# Mutating an antibody against a Microcystis transposase protein

The target is the transposase putative helix-turn-helix domain-containing protein from Microcystis.

Target sequence (residues carry no prefix): MEKAYSFRFYPTPEQESLLRRTLGCVRLVYNKALHLRTQAWYERQERVGYAQTSSMLTEWKKQEELNFLNEVSCVPLQQGLRHLQTAFTNFFAGRK

Starting antibody Fv (heavy chain H: and light chain L:, each numbered sequentially): VH: EVQLVQSGAEVKKPGSSVKVSCKASGGNFRRFLISWVRQAPGQGLEWMGGIFVFFDYTNYAQKFQGRVTITADESTSTAYMELSSLRSEDTAVYYCARQEAGPKNPEISWGQGTLVTVSS VL: NFMLTQPHSVSESPGKTVTISCTRSSGSIGDSAVYWYQQRPGSAPTTVIYRNDKRASGVPDRFSGSIDSSSNSASLTISGLKTEDEADYYCQSIDNIRESEVFGGGTKLTVL

Predicted complex (target, then binder):
Amino acid sequence: MEKAYSFRFYPTPEQESLLRRTLGCVRLVYNKALHLRTQAWYERQERVGYAQTSSMLTEWKKQEELNFLNEVSCVPLQQGLRHLQTAFTNFFAGRK
Amino acid sequence: EVQLVQSGAEVKKPGSSVKVSCKASGGNFRRFLISWVRQAPGQGLEWMGGIFVFFDYTNYAQKFQGRVTITADESTSTAYMELSSLRSEDTAVYYCARQEAGPKNPEISWGQGTLVTVSS
Amino acid sequence: NFMLTQPHSVSESPGKTVTISCTRSSGSIGDSAVYWYQQRPGSAPTTVIYRNDKRASGVPDRFSGSIDSSSNSASLTISGLKTEDEADYYCQSIDNIRESEVFGGGTKLTVL
């Protein structure tokens, strides 16, 4: 699920590079959190929520393998987690 | 109560593709995790990939990355697995299996299997 | 992915108890739930145990699952063994890092 590709403007090379890195980071964070939340639910019937994934994002940023997440704004990363929360709310509610 | 009915056996030539269907009845298809597992003659079970239907989120075994595509069609409650660039080693029975998220249907149900034979 | 190692075959007499092991090669067995499947010749697998130790519907109480952290393994135990229990048994778990399912190699149970 991708959220930022609806922008239309003519960025400089530097702006384009930052946008690509940001979109990549948002996708990574979203997918890691999606995996965590689905795994918890399907395997253990545990509901991991936005607050927990937001806390996990803070811990991921401290890991050497993932500290590149600090190179982009946290706002779009957190917004990704909020969109995932909405998806899970719909999932649990049985909405199409 | 959930039944998974798979498409019929297929005979394929090397280099072609096969697309196996898995139609679900009962349960809430959007809540399914559909897994695809194959079994070569005389061999064990081998996971190929799966899809969380609601999220349209697929995962593939590294061995099949680039050759397998898993999709789901909610309107027909049918999942599909397509395997390309077939080789004789791909001769196997292909199973779909589903797990539904929720306390009422936590068990895993299996389809009847689809024999795919790849012969030169 | 980590591997799940099962014995290739086990055998035991009717009425006795058999235990089939499923040992995880790296990471902890407790990191993900373990599932057990039974497969009779020519048939699709059926679920026996889900989430480590819970019996699927219709599975007799003589089937049980367990986890042993010290040996990094899961076990399927069948007591009061019957000839109808003769089948292949597979364990399965999840590799959360690689987001993949992992099956054990399978165990052929023979009831003498």
């Amino acid at each position: 699920m991708e959220k930022a590709y609806s922008f239309r403007f003519y960025p400089t090379p530097e702006q384009e590079s930052l946008l690509r890195r940001t979109l990549g980071c948002v996708r990574l964070v979203y997918n890691k959190a999606l995996h965590l939340r689905t795994q918890a639910w399907y395997e253990r019937q545990e509901r991991v929520g936005y607050a927990q994934t937001s806390s996990m994002l803070t811990e991921w940023k401290k890991q050497e393998e993932l500290n590149f997440l600090n190179e982009v704004s946290c706002v779009p990363l957190q917004q990704g987690l909020r969109h995932l929360q909405t998806a899970f709310t719909n999932f649990f509610a049985g909405r199409k | 109560e959930v039944q998974l009915v798979q498409s019929g056996a297929e005979v394929k030539k090397p280099g072609s593709s096969v697309k196996v269907s898995c139609k679900a009845s009962g349960g809430n298809f959007r809540r399914f995790l559909i897994s695809w597992v194959r079994q070569a003659p005389g061999q064990g079970l081998e996971w190929m990939g799966g899809i969380f239907v609601f999220f349209d989120y697929t995962n593939y075994a590294q061995k099949f990355q680039g050759r397998v595509t898993i999709t789901a069609d909610e309107s027909t409650s049918t999942a599909y697995m397509e395997l390309s660039s077939l080789r004789s080693e791909d001769t196997a029975v292909y199973y779909c299996a589903r797990q539904e998220a929720g306390p009422k249907n936590p068990e895993i149900s299996w389809g009847q299997g689809t024999l795919v034979t790849v012969s030169s | 992915n980590f591997m799940l190692t099962q014995p290739h075959s086990v055998s035991e007499s009717p009425g006795k108890t058999v235990t089939i092991s499923c040992t995880r090669s790296s990471g902890s067995i407790g990191d993900s739930a373990v599932y057990w499947y039974q497969q009779r010749p020519g048939s699709a697998p059926t679920t026996v145990i889900y989430r480590n130790d819970k019996r699927a519907s219709g599975v007799p109480d003589r089937f049980s699952g367990s986890i042993d952290s010290s040996s990094n393994s899961a076990s399927l135990t069948i007591s009061g063994l019957k000839t109808e229990d003769e089948a292949d048994y597979y364990c399965q778990s999840i590799d959360n890092i690689r987001e993949s399912e992992v099956f054990g190699g399978g165990t052929k149970l023979t009831v003498l």

All structures and changes in binding described here are computed predictions, not laboratory measurements.

## H:Phe54→Thr

What happens when threonine replaces H:Phe54, which rests against the target's Asn90 and Phe91? Affinity is expected to fall sharply relative to the reference, the best design so far and for now the starting antibody. The variant cannot be placed reliably, but a small polar residue probably covers too little of Phe91.

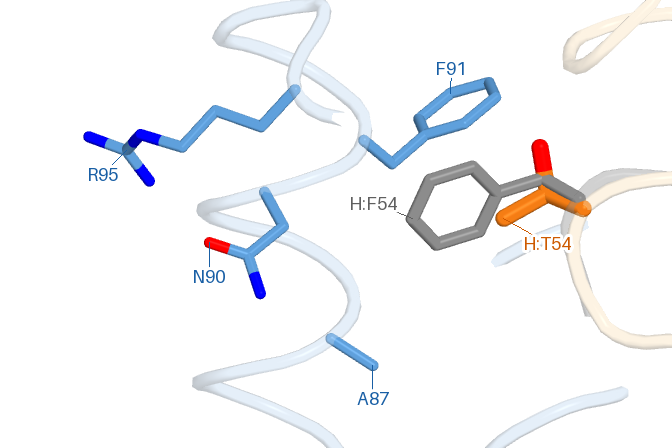
H:Phe54→Thr overlaid on the reference pose near Asn90 and Phe91, with the old side chain gray, the new one orange and target residues blue. These views use one predicted model apiece and draw its polar contacts as dashes; only those that persist from model to model count as bonds in the text.

## H:Phe55→Tyr

H:Phe55 nestles among Leu34, Thr38, Ala87, Phe88 and Phe91, so what does adding a hydroxyl do? The mutation is expected to reduce affinity greatly. No trustworthy pose emerges, though this largely nonpolar pocket may lack the room or a hydrogen-bond partner for the hydroxyl.

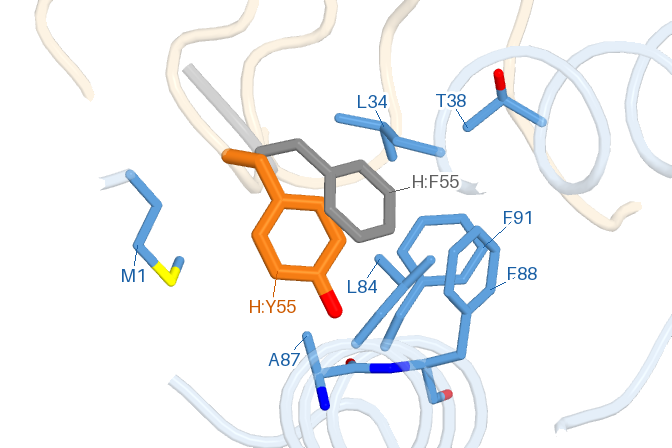
H:Phe55→Tyr overlaid on the reference pose among Leu34, Thr38, Ala87, Phe88 and Phe91.

## L:Ile94→Ser

How does serine compare with L:Ile94, which lies against Gln39 and Glu43? Predicted affinity is about the same, so the reference stays. Serine hydrogen-bonds to Glu43 while L:Asn96 loses its hydrogen bonds to His35, changes that may offset each other.

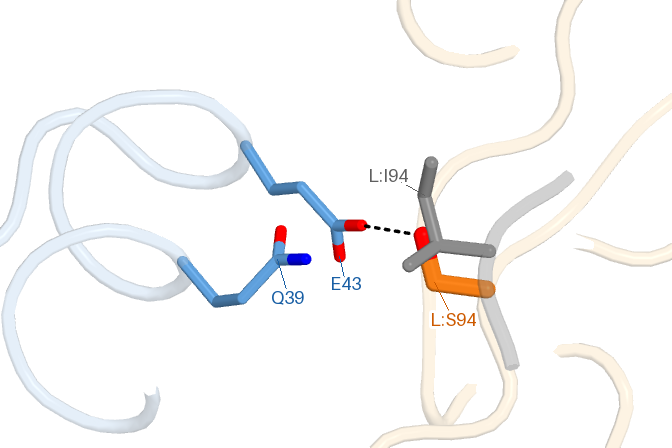
L:Ile94→Ser beside Gln39 and Glu43.

## L:Asn96→Ser

L:Asn96 hydrogen-bonds to His35 through both backbone and side chain. What if it becomes serine? This is expected to reduce affinity. The new contacts are uncertain, but the shorter side chain may fit less well beside His35.

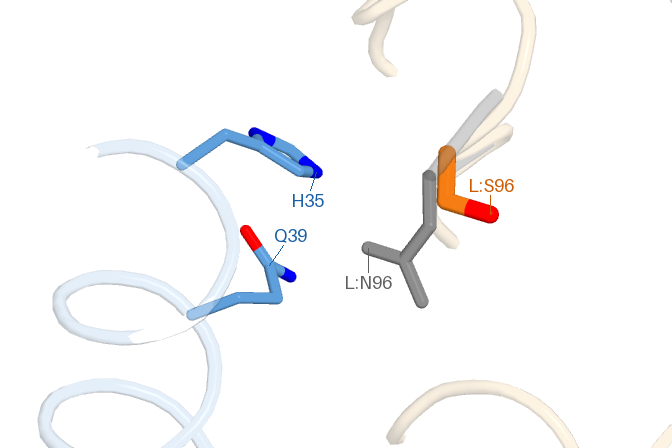
L:Asn96→Ser overlaid on the reference pose near His35 and Gln39.

## H:Phe54→Ile / H:Gly102→Arg

What follows when isoleucine replaces the ring against Asn90 and Phe91, and arginine replaces a glycine that grazes Gln45? A large loss of affinity is expected. There is no dependable pose, and either mutation could be responsible, though removing the ring echoes the threonine trial.

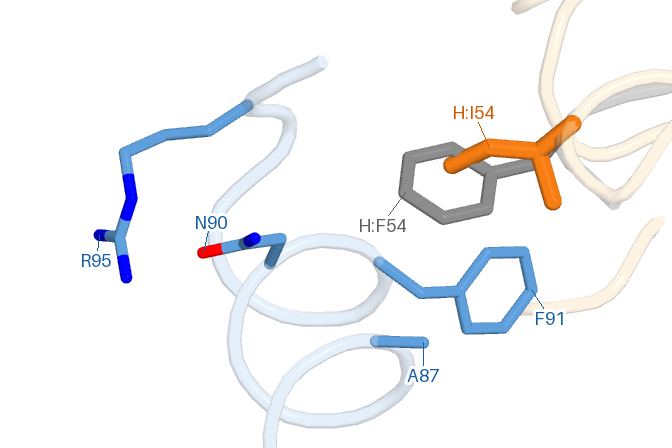
H:Phe54→Ile near Ala87, Asn90, Phe91 and Arg95.

## H:Phe55→Leu / H:Pro103→Ala

H:Phe55 fills the pocket between Leu34 and Phe91, while H:Pro103 makes no lasting target contact. How do leucine and alanine fare in their places? Together they are expected to reduce affinity severely. The binding geometry is unclear: leucine may underfill the pocket, or losing proline may loosen its loop.

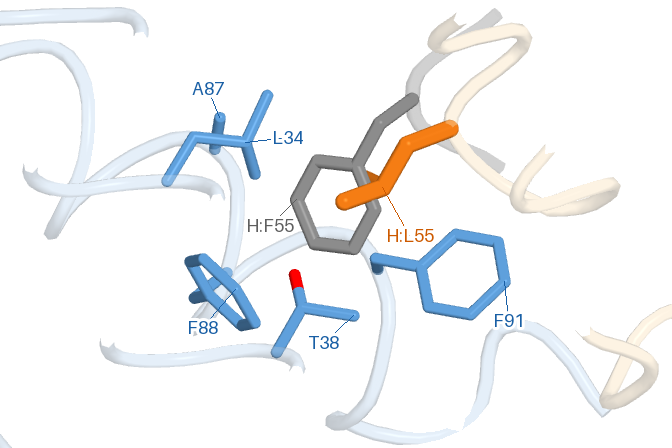
H:Phe55→Leu among Leu34, Thr38, Ala87, Phe88 and Phe91.

## L:Asn96→Asp / L:Glu99→Met

L:Asn96 hydrogen-bonds to His35 and L:Glu99 leans on it, so what comes of changing both? Expected affinity drops. No reliable pose shows why. Aspartate lacks asparagine's side-chain hydrogen-bond donor, which could matter, but its effect cannot be separated from methionine's.

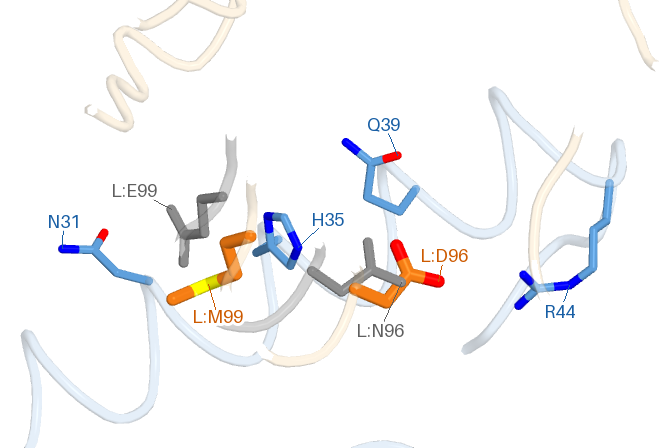
L:Asn96→Asp / L:Glu99→Met near Asn31, His35 and Gln39.

## H:Phe52→Tyr

What does a hydroxyl do on H:Phe52, whose ring contacts Thr38 and Tyr42? It is expected to enhance affinity, and this variant becomes the reference. Tyrosine keeps both contacts and hydrogen-bonds to Gln39, while H:Arg30 gains a bond to the Arg95 backbone. The hydroxyl probably suits this site, unlike the H:Phe55 pocket, because a polar partner is within reach.

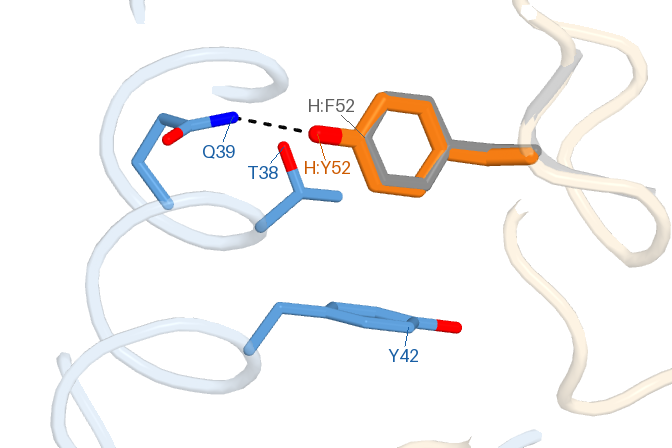
H:Phe52→Tyr with Thr38, Gln39 and Tyr42.

## H:Phe32→Gln / H:Gln99→Ile

H:Phe32 only brushes Tyr42, whereas H:Gln99 lies against it and hydrogen-bonds to its backbone. What if the first turns polar and the second nonpolar? Little change in affinity is expected, and the pair is not kept. Both new residues just skim Tyr42, suggesting that the original glutamine's bond is dispensable.

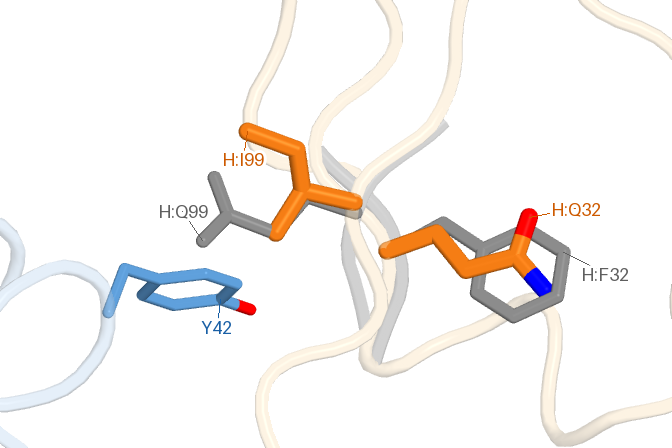
H:Phe32→Gln / H:Gln99→Ile around Tyr42.

## H:Gln99→Arg

How does arginine do in place of that same glutamine beside Tyr42? Predicted affinity rises, and the mutation joins the reference. H:Arg99 forms a salt bridge with Glu43, which also gains a hydrogen bond from L:Tyr35. Pairing the charges probably outweighs the hydrogen bonds lost between the L:Ala33 backbone and Glu43, and between the L:Asn96 side chain and His35.

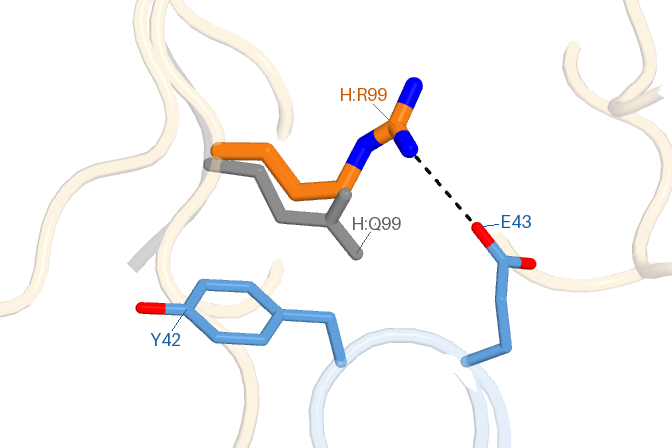
H:Gln99→Arg beside Tyr42 and Glu43.

## H:Tyr57→Asp

H:Tyr57 lies across Leu34 and His35. What does aspartate do there? It is expected to reduce affinity. Aspartate touches both residues and adds a hydrogen bond to His35, but H:Arg30, H:Tyr52 and L:Tyr35 lose theirs to the target. The ring may be a better neighbor for leucine and may help seat the wider interface.

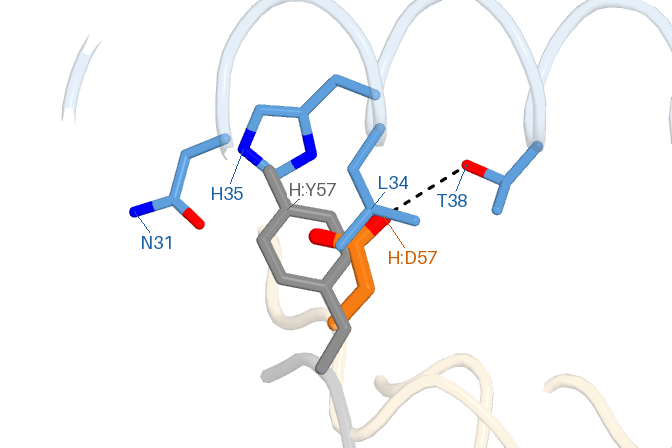
H:Tyr57→Asp near Asn31, Leu34, His35 and Thr38.

## L:Arg51→Asn

What is the effect of shortening L:Arg51, a hydrogen-bond partner of Gln45, to asparagine? Affinity is expected to hold roughly steady, and arginine stays. Asparagine merely grazes Glu43 and Arg44. L:Ala33 and L:Ile94 gain contacts while H:Tyr57 and L:Tyr35 lose some, perhaps an even trade.

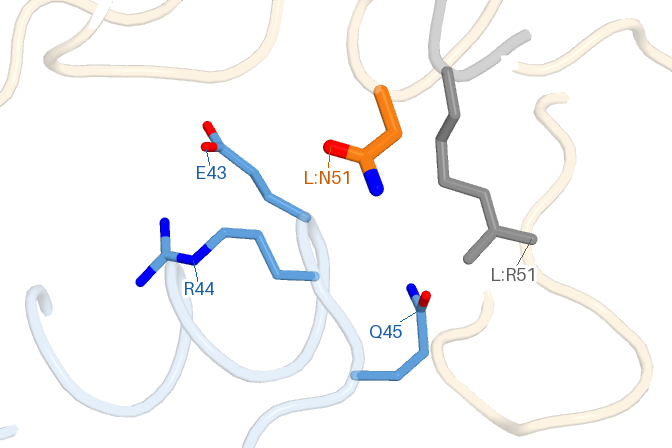
L:Arg51→Asn near Glu43, Arg44 and Gln45.

## L:Ser32→Glu / L:Ala33→Pro

L:Ser32 has no consistent target contact, and L:Ala33 now scarcely reaches Glu43. What do glutamate and proline change? The pair is expected to enhance affinity and is carried forward. L:Glu32 forms a salt bridge with Arg44, L:Pro33 sits against Glu43, and L:Asn96 regains its side-chain bond to His35. Charge pairing and a stiffer loop could both contribute.

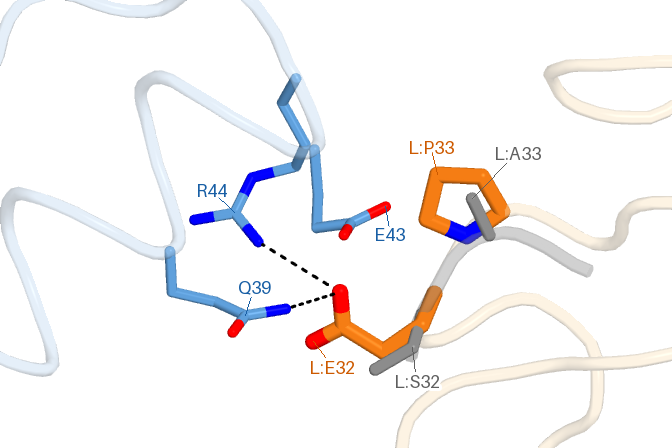
L:Ser32→Glu / L:Ala33→Pro with Gln39, Glu43 and Arg44.

## H:Arg30→Ser / L:Ile94→Pro

What if serine replaces H:Arg30, hydrogen-bonded to the Arg95 backbone, and proline replaces L:Ile94, resting on Glu43? Enhanced affinity is expected, making this the reference. Serine lightly touches Phe91, proline keeps the Glu43 contact, and L:Glu101 ends up near the like-charged Glu43. These contacts do not explain the gain, and neither mutation can be credited alone.

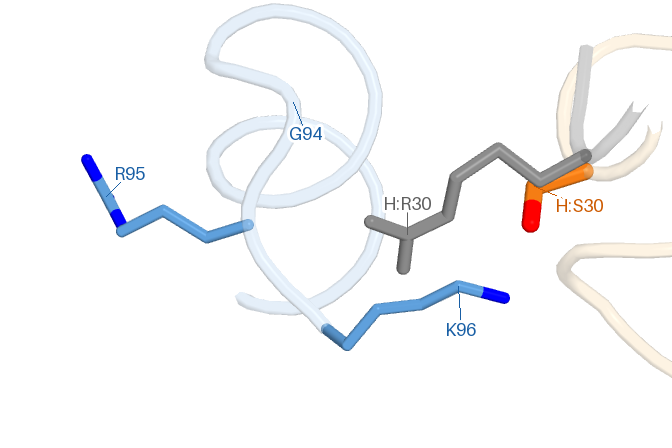
H:Arg30→Ser near Gly94, Arg95 and Lys96.

## H:Gly102→Tyr / L:Glu32→Asp

H:Gly102 now skims Trp41, and L:Glu32 pairs with Arg44. How does adding a ring at one and shortening the other play out? The combination is expected to reduce affinity. Tyrosine settles against Trp41, and H:Phe54 and H:Ala101 gain contacts. However, the salt bridge disappears, as do H:Arg31's bond to the Phe92 backbone and L:Arg51's packing against Gln45. Aspartate may be too short to reach Arg44, though tyrosine could share the blame.

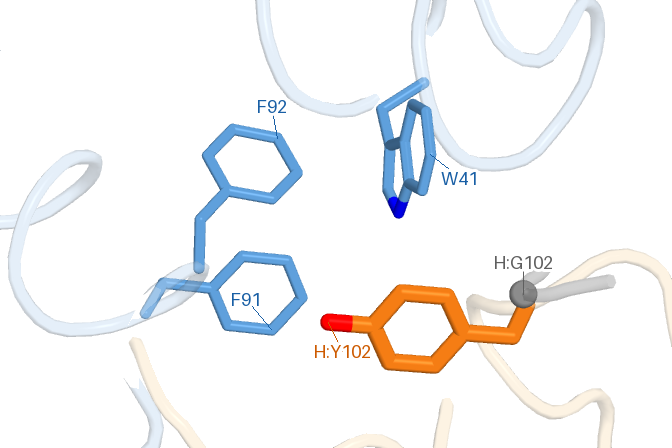
H:Gly102→Tyr near Trp41, Phe91 and Phe92.

## H:Phe54→Leu / L:Glu101→Lys

What results from putting leucine in place of the ring on Asn90 and Phe91, while reversing the negative charge near Glu43? Predicted affinity falls steeply. Lysine bonds to Gln39 and forms a salt bridge with Glu43, and H:Arg99 bonds to the Tyr42 backbone. Yet leucine retains only Phe91, and hydrogen bonds from H:Arg31 to Phe92 and L:Arg51 to Gln45 vanish. Given the earlier H:Phe54 trials, the missing ring is the likelier cause, although lysine is not tested alone.

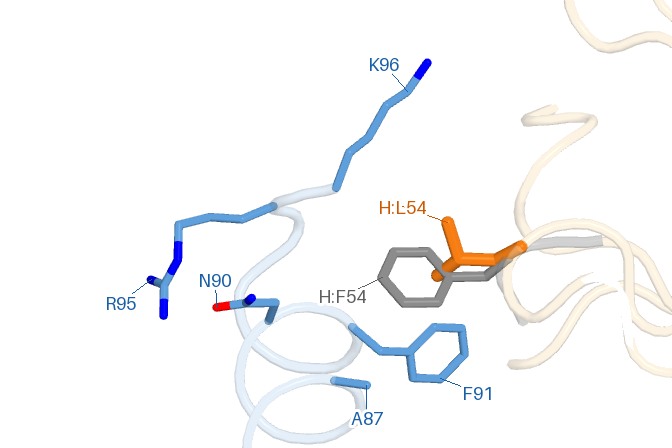
H:Phe54→Leu near Asn90, Phe91, Arg95 and Lys96.

## The final design

The best design carries H:Arg30→Ser / H:Phe52→Tyr / H:Gln99→Arg / L:Ser32→Glu / L:Ala33→Pro / L:Ile94→Pro, which together are expected to enhance affinity greatly over the start.

Final sequence: VH: EVQLVQSGAEVKKPGSSVKVSCKASGGNFSRFLISWVRQAPGQGLEWMGGIYVFFDYTNYAQKFQGRVTITADESTSTAYMELSSLRSEDTAVYYCARREAGPKNPEISWGQGTLVTVSS VL: NFMLTQPHSVSESPGKTVTISCTRSSGSIGDEPVYWYQQRPGSAPTTVIYRNDKRASGVPDRFSGSIDSSSNSASLTISGLKTEDEADYYCQSPDNIRESEVFGGGTKLTVL

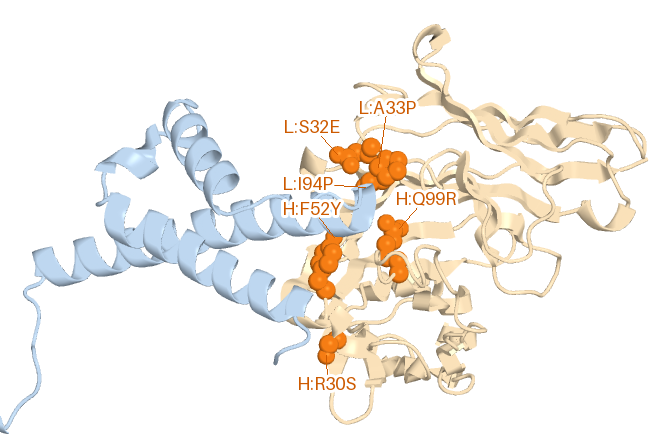
The final complex, with the target pale blue, the antibody pale orange and side chains that differ from the start as orange spheres.

## What this target wants from a binder

The predictions favor an aromatic core: H:Phe54 against Asn90 and Phe91, H:Phe55 in the neighboring nonpolar pocket, and H:Tyr57 over Leu34 and His35. Tyrosine is preferred at H:52, against Thr38 and Tyr42, although its Gln39 bond does not persist in the final model.

Around that core, they favor long, complementary charged side chains, with H:Arg99 meeting Glu43 and L:Glu32 meeting Arg44. L:Asn96 hydrogen-bonds to His35, and H:Arg31, never varied, holds the backbone of Phe91 and Phe92. Prolines at L:33 and L:94 fit against Glu43, though they, like L:Glu32 and H:Ser30, are supported only by paired mutations.

The changes the predictions most disfavor are removing the ring at H:54 and altering the phenylalanine at H:55. Aspartate at H:57 and serine at L:96 are also best avoided. In these trials, new polar contacts never make up for losing a core ring.